# Mutating a nanobody against SdhE

The target is SdhE, an FAD assembly factor, from Elstera.

Target sequence: MTDDLTTRRKRILFQARHRGTKEADLLIGRFVEAHLDGFSVAELDALEAVMAEQDLDLVAWIIGGVTPPEASNTPMLARIIAHHRAA

Starting nanobody: QVQLQESGGGLVQAGGSLRLSCAVSGSISSLYLVDWYRQAPGKQRELVASLFRGGDTFYADSVKGRFTITRDNAKNTVYLQMNSLKPEDTAVYYCHARRLPRGGGYPPSYYWGQGTQVTVSS

Predicted structure:
């Protein structure tokens, strides 16, 4: 791998903190702050795919106990849910 | 499926300007994100600028205030306007795009252009 991920990580962090929904900002922002520096390129790709979901859906899945549909029920989303539950 | 072709690179003196173009074959509206990356000789490739489908932008600290990323949907093209160029901006610049499956699922599709050389002389 030849990429410098510094700016990409900064972009992801900024977007995690500025989603426009208070609940989503806190849920996604806290997870990203805790884990982002350790993520591989594949993990960054997976994280950004989760971050592209609608805020209402993310809040429902992470704190509302709603089971995500199969297409959205990814290992990265599961990590975010587990992070929330451990906090 | 989606192909990206960069153009607009060249040789320019420090302080000058260039505009890079990334022509998208296929529907530009299907792209969640279009980026410019660059790779200088002996350096790792780095993100320079991003444009999201909704219009939000993000820039590397080293180019903020000097570079502007824009989109022309009618021309199916993304631009990088580079002003106040410095010798450290010398690099091959790559257009990069991400398309998400419907509903934002995993995995995303990624596309790279072939690159265009920008050389800034002191």
């Amino acid at each position: 791998m030849t990429d410098d991920l510094t700016t990409r990580r900064k972009r992801i962090l900024f977007q995690a903190r500025h989603r426009g929904t208070k609940e989503a900002d806190l849920l996604i922002g806290r997870f990203v702050e805790a884990h982002l520096d350790g993520f591989s390129v594949a993990e960054l790709d997976a994280l950004e795919a989760v971050m592209a979901e609608q805020d209402l859906d993310l809040v429902a899945w992470i704190i509302g106990g709603v089971t995500p549909p199969e297409a959205s029920n990814t290992p990265m989303l599961a990590r975010i849910i587990a992070h929330h539950r451990a906090a | 499926q989606v192909q990206l072709q960069e153009s607009g690179g060249g040789l320019v003196q420090a302080g000058g300007s260039l505009r890079l173009s990334c022509a998208v074959s296929g529907s530009i509206s299907s792209l969640y994100l279009v980026d410019w990356y660059r790779q200088a000789p002996g350096k790792q490739r780095e993100l320079v600028a991003s444009l999201f489908r909704g219009g939000d932008t993000f820039y590397a600290d080293s180019v903020k205030g000097r570079f502007t990323i824009t989109r022309d949907n009618a021309k199916n093209t993304v631009y990088l306007q580079m002003n106040s160029l410095k010798p450290e901006d010398t690099a091959v610049y790559y257009c990069h795009a991400r398309r998400l499956p419907r509903g934002g699922g995993y995995p995303p599709s990624y596309y790279w252009g072939q690159g265009t050389q920008v050389t800034v002389s002191s």

Residues are numbered sequentially along each chain, with no antibody numbering scheme. All structures and binding outcomes here come from a model, and none is a measurement.

The starting design sits against a largely helical surface with a basic side and an acidic side. On the basic side, binder D35, L47, S50, F52 and F58 surround target R11, while binder D61 pairs with target K10. On the acidic side, R98 in CDR3 forms a salt bridge with target E48, and binder Y110 and Y32 rest on target D45 and A52, respectively. Framework residues Q44 and R45 hold the target's N-terminal stretch. Each mutant is made from the current lead, the best design so far, and compared with it.

Mutant 1. With F52K/L100P/Y106F, predicted binding deteriorates sharply. In the lead, binder F52 lies against target R11 and Q15, L100 grazes target A52, and Y106 rests on target T74. The mutant cannot be placed reliably, so its contacts are unknown. A lysine beside target R11 may be repelled, and proline may reshape CDR3.

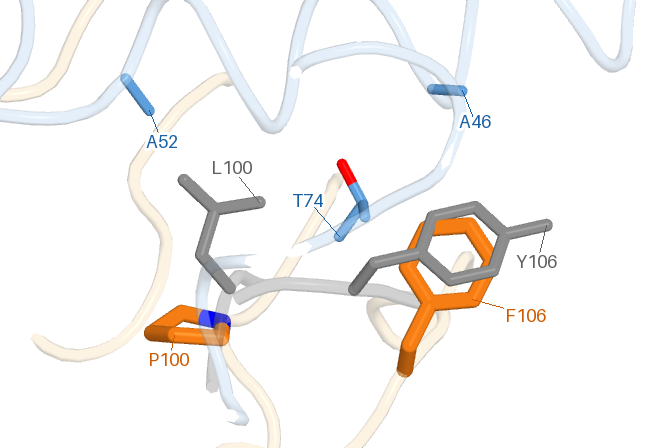
Y106F and L100P, overlaid on the earlier pose near target A46, A52 and T74, with old side chains gray, new ones orange and target residues blue. Here and below, any dashes link polar atoms that lie close in one sampled model; a bond that most other predictions lack is treated as absent in the text.

Mutant 2. Y32L/R98I/G103T is predicted to bind more loosely than the current lead. Binder L32 still meets target A52, but I98 gives up the salt bridge and only brushes target E48. T103 loses the glycine's faint contact with target S72. Losing a charge pair without good packing in return is one possible cause.

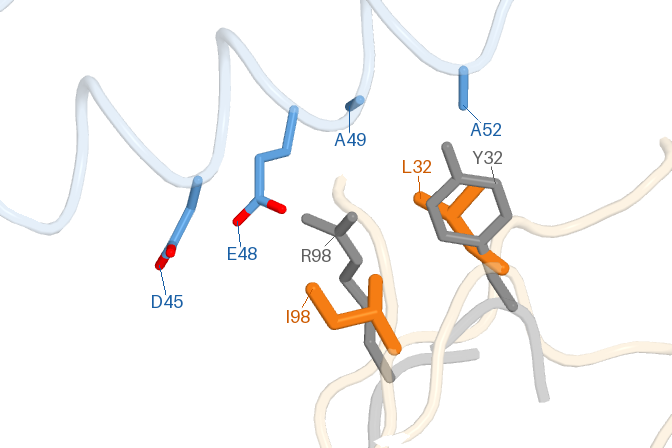
R98I and Y32L near target D45, E48, A49 and A52.

Mutant 3. S50H/G103R yields a much looser binder in the model, with no dependable pose. Binder S50 had hydrogen-bonded to target R11, whereas G103 hardly reached the target. A histidine ring may be too bulky for the crowded space around that arginine.

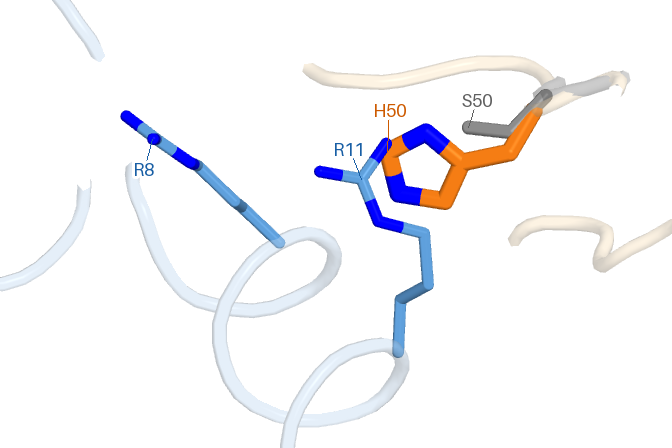
S50H, overlaid on the earlier pose beside target R8 and R11.

Mutant 4. Y32D/Y106D seems to hurt predicted binding. The tyrosines had rested on target A52 and T74, and neither aspartate keeps a steady contact. Binder L100 picks up target A49, which apparently does not make up for trading broad rings for short, charged side chains.

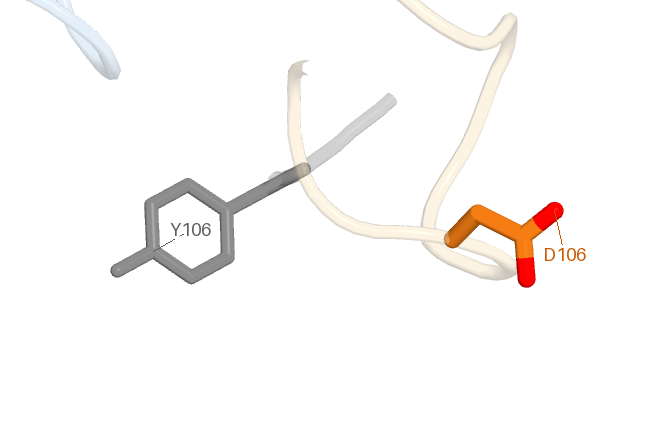
Y106D, with the old binder overlaid on the new pose and no target residue close enough to draw.

Mutant 5. With R98L/L100S, modelled association improves, and this becomes the current lead. Binder R98 had paired with target E48 but also sat near the like charge of target R8. Leucine still packs against E48 and presumably relieves that repulsion. S100 only grazes target A52, as L100 did, while binder Y110 gains hydrogen bonds to target E48 and the D45 backbone. Either mutation could contribute, but this salt bridge appears dispensable.

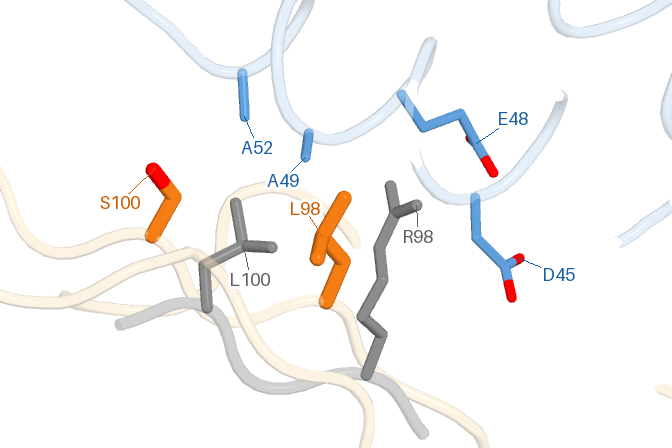
R98L and L100S near target D45, E48, A49 and A52.

Mutant 6. Y32E/S50D is expected to be far looser than the current lead, and the model finds no convincing placement. In the lead, binder Y32 hydrogen-bonds to target Q15 and covers A52, while binder S50 bonds to and lies against target R11. An aspartate near arginine sounds attractive, but binder D35 already supplies that charge, and the acids may repel each other. Losing the tyrosine ring could also be costly.

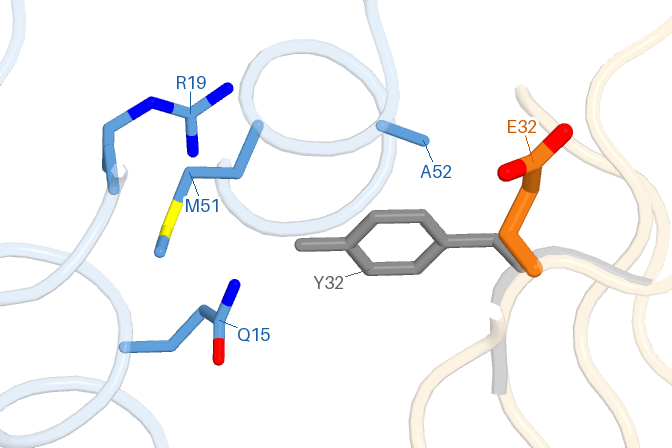
Y32E, overlaid on the earlier pose near target Q15, R19, M51 and A52.

Mutant 7. S50T/F58Y yields a binder predicted to match the current lead, so neither mutation is kept. Threonine preserves the hydroxyl and its hydrogen bond to target R11. Y58 covers target K10, R11 and F14 as phenylalanine did and also reaches T7, while binder Y32 adds packing against target Q15. These conservative swaps seem to preserve the chemistry that matters.

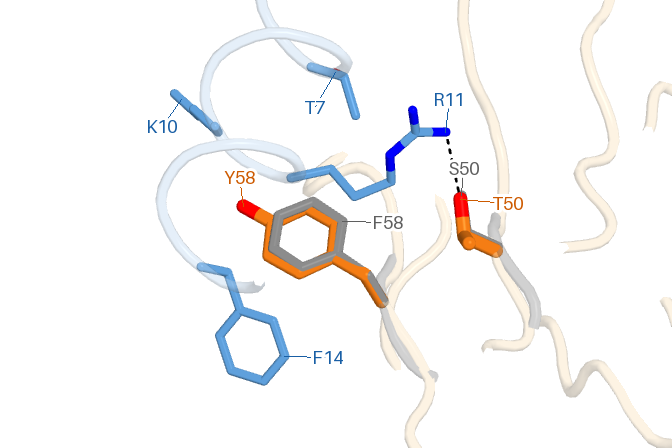
F58Y and S50T beside target T7, K10, R11 and F14.

Mutant 8. G105I/P108I seems not to matter for computed binding, and the lead stays. I108 takes over the proline's contact with target A49, while I105 loses a marginal touch on target A71. Elsewhere, binder F52 gains target F14, but binder R53 approaches the like charge of target R19, and Y110 loses its bond to target E48. These shifts may cancel.

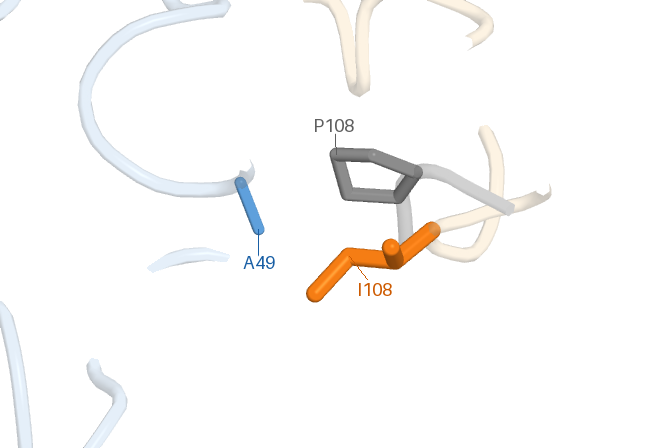
P108I beside target A49.

Mutant 9. With D35T/F58W, predicted association falls steeply, and no reliable pose emerges. Threonine cannot reproduce the salt bridge from binder D35 to target R11. Tryptophan may also be too large where F58 fitted against target K10, R11 and F14. The effects cannot be separated here.

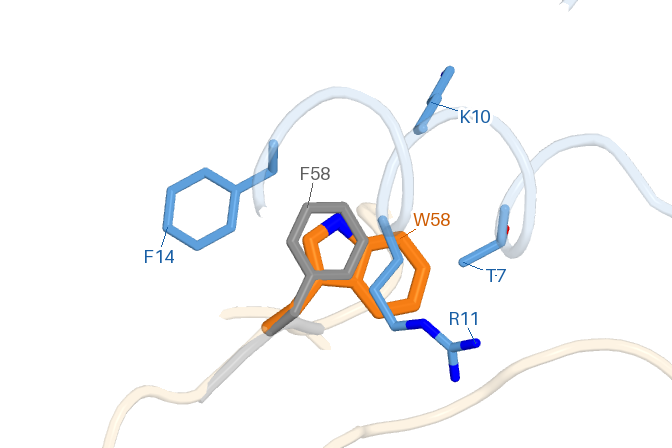
F58W, overlaid on the earlier pose beside target T7, K10, R11 and F14.

Mutant 10. D35S/L98V/Y110F comes out far looser than the current lead in the model, again without a trustworthy pose. Serine removes the charge facing target R11, and valine shortens the side chain that met target E48. Phenylalanine drops the hydroxyl of binder Y110, a residue that had hydrogen-bonded to target R8, E48 and the D45 backbone. The loss of binder D35, shared with the previous mutant, is a natural suspect.

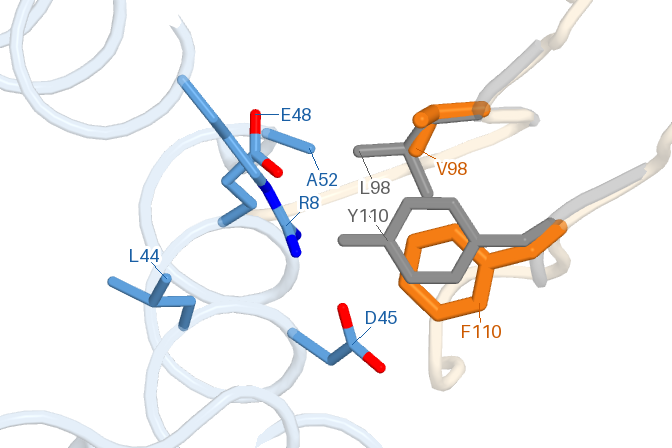
Y110F and L98V, overlaid on the earlier pose near target R8, D45, E48 and A52.

Mutant 11. F52V/P108L gives predicted binding equivalent to the current lead and is not carried forward. V52 keeps target Q15 but lets go of R11, and L108 loses the contact with target A49. Neither the ring at binder position 52 nor the proline at 108 seems essential.

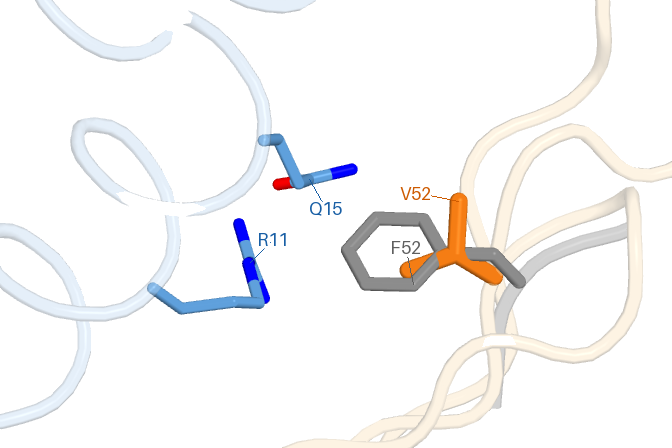
F52V beside target R11 and Q15.

Mutant 12. F58Y/L98F/S100R makes little difference to predicted binding, so the lead is unchanged. Y58 keeps the same partners, F98 extends from target E48 to A49 and A52, and R100 packs against target A52 and forms a salt bridge with E53. Binder Y110, however, loses its packing on target D45 and its bond to E48, which may offset the gains.

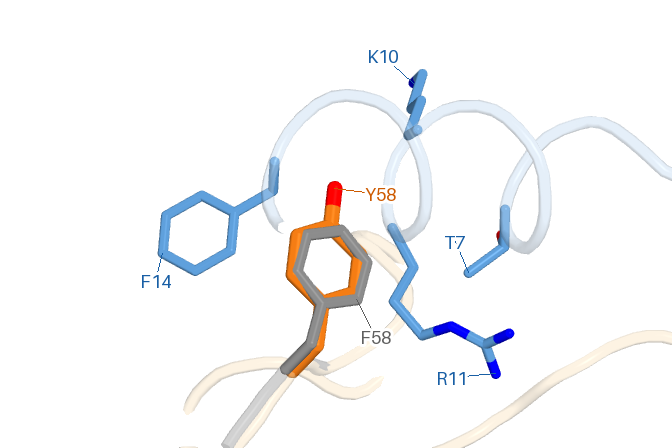
F58Y beside target T7, K10, R11 and F14.

Mutant 13. With L33M/D56N, computed association improves, and both mutations join the current lead. Binder L33 had only skimmed target R11 and E48, whereas the longer, flexible methionine settles against R11. Binder D56 hardly met target H18, but asparagine hydrogen-bonds to its backbone, perhaps because an amide can donate a hydrogen bond where a carboxylate cannot. Either or both could explain the gain.

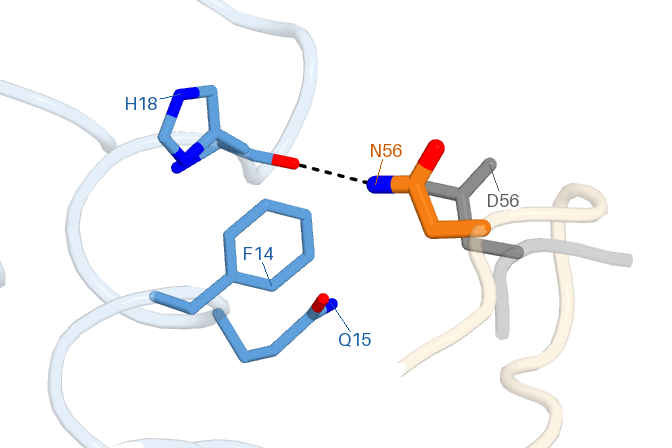
D56N near target F14, Q15 and H18.

Mutant 14. F58L/Y106R is predicted to be much looser than the current lead. L58 retains target R11 and F14 but loses K10, and R106 makes no lasting contact where tyrosine had brushed target A71. New packing of binder P108 on target A52 and Y110 on target E48 does not compensate. Leucine may cover the long basic side chains less well than a flat ring, though the added charge in CDR3 could also hurt.

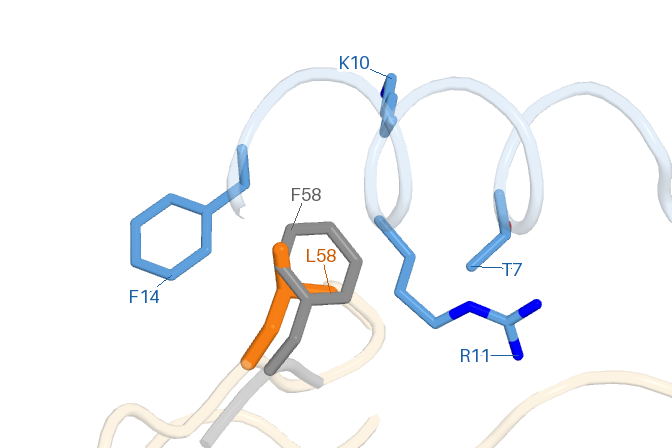
F58L beside target T7, K10, R11 and F14.

Mutant 15. D35L/G104H yields a far weaker binder in the model, which cannot settle on a pose. Binder G104 had no stable contact to lose, although histidine might disturb the loop. Leucine removes the salt bridge to target R11. Threonine, serine and leucine at binder position 35 have now all accompanied a lost pose, suggesting that the acid anchors the interface, though it is never changed alone.

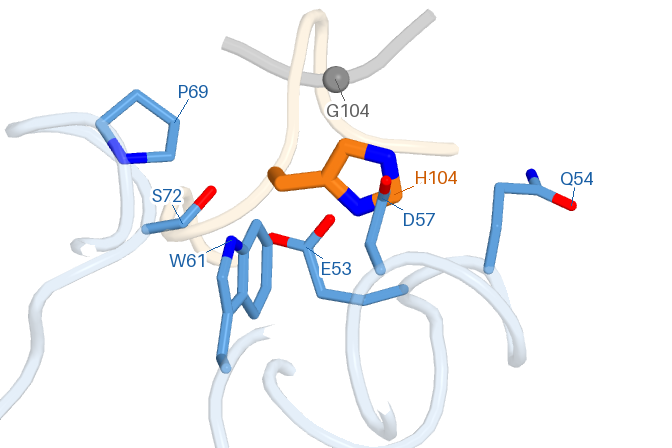
G104H, overlaid on the earlier pose near target E53, Q54, D57, W61, P69 and S72.

Mutant 16. Y32R/L98V/Y110I seems to hurt predicted binding badly. Binder Y32 had hydrogen-bonded to target Q15 and the M51 backbone while lying against M51 and A52. Arginine keeps only A52 and sits near target R19, a likely source of repulsion. V98 loses hold of target E48 and A52, I110 loses target D45 and E48, and binder N56 no longer bonds to target H18. The damage appears widely spread.

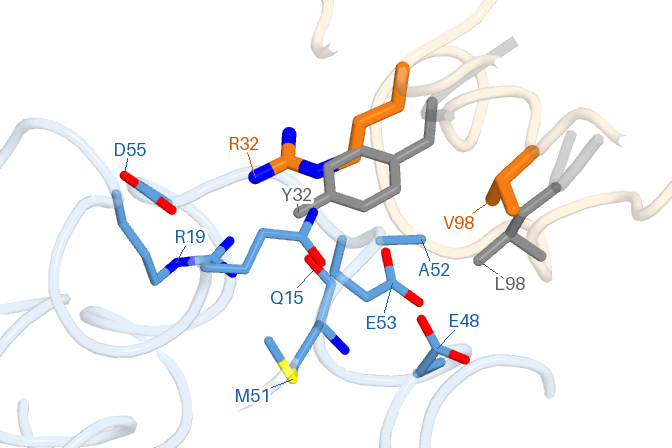
Y32R and L98V near target Q15, R19, E48, M51 and A52.

Mutant 17. With G54N/G103S/Y110F, predicted association improves, making this the current lead. Where binder G54 had no steady contact, asparagine hydrogen-bonds to the backbone of target H18 and R19. Nearby, binder N56 adds packing on target F14 and a bond to Q15, and F58 reaches target T7. S103, like the glycine, has no stable partner. F110 stays on target D45 but gives up the bond to E48, so that hydroxyl appears dispensable here. The richer CDR2 network is the likeliest explanation, though no mutant isolates it.

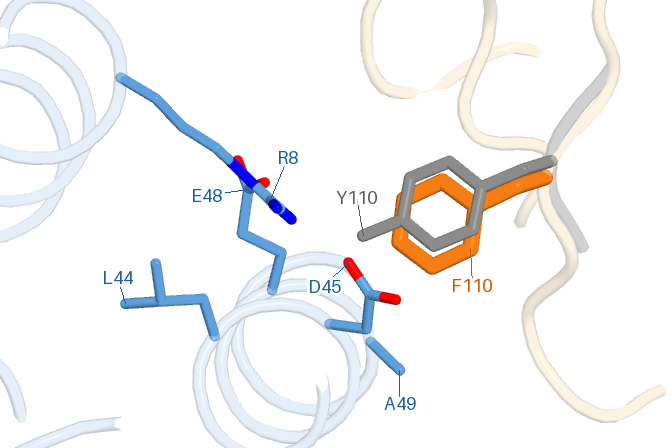
Y110F near target R8, L44, D45, E48 and A49.

Mutant 17 is the best design overall and is predicted to bind far better than the start, with a confidently modelled interface. It carries L33M/G54N/D56N/R98L/L100S/G103S/Y110F.

Final sequence: QVQLQESGGGLVQAGGSLRLSCAVSGSISSLYMVDWYRQAPGKQRELVASLFRNGNTFYADSVKGRFTITRDNAKNTVYLQMNSLKPEDTAVYYCHALRSPRSGGYPPSFYWGQGTQVTVSS

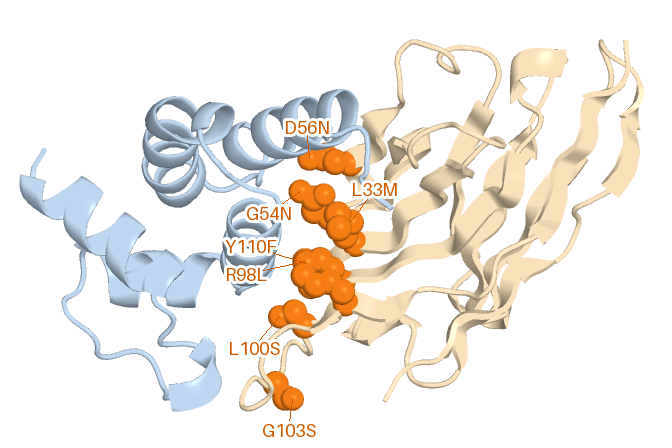
The whole final complex, with the target pale blue, the binder pale orange and side chains that differ from the start as orange spheres.

What does SdhE want from a binder? Because the mutations come in groups, these preferences are inferences. The predictions favor a snug surround for target R11: an aspartate at binder position 35, a small hydroxyl side chain at 50, methionine at 33, and phenylalanine or tyrosine at 58. Position 52 accepts phenylalanine or valine. They also favor asparagines at binder 54 and 56, bonding to the backbone of the target's H18 and R19 loop, and tyrosine at 32, spanning target Q15, M51 and A52.

On the acidic side, the predictions favor packing, with leucine or phenylalanine at binder 98 and an aromatic ring at 110. Framework residues Q44, R45, L47 and D61 also carry the modelled interface, but their alternatives are untested.

The changes to avoid are those that accompany weaker predicted binding: removing binder D35, replacing Y32 with leucine or a charged residue, and putting histidine or aspartate at 50, lysine at 52, leucine or tryptophan at 58, valine or isoleucine at 98, or isoleucine at 110. Every mutant that replaces binder Y106 also fares worse in the model, although its sparse contacts do little to explain why.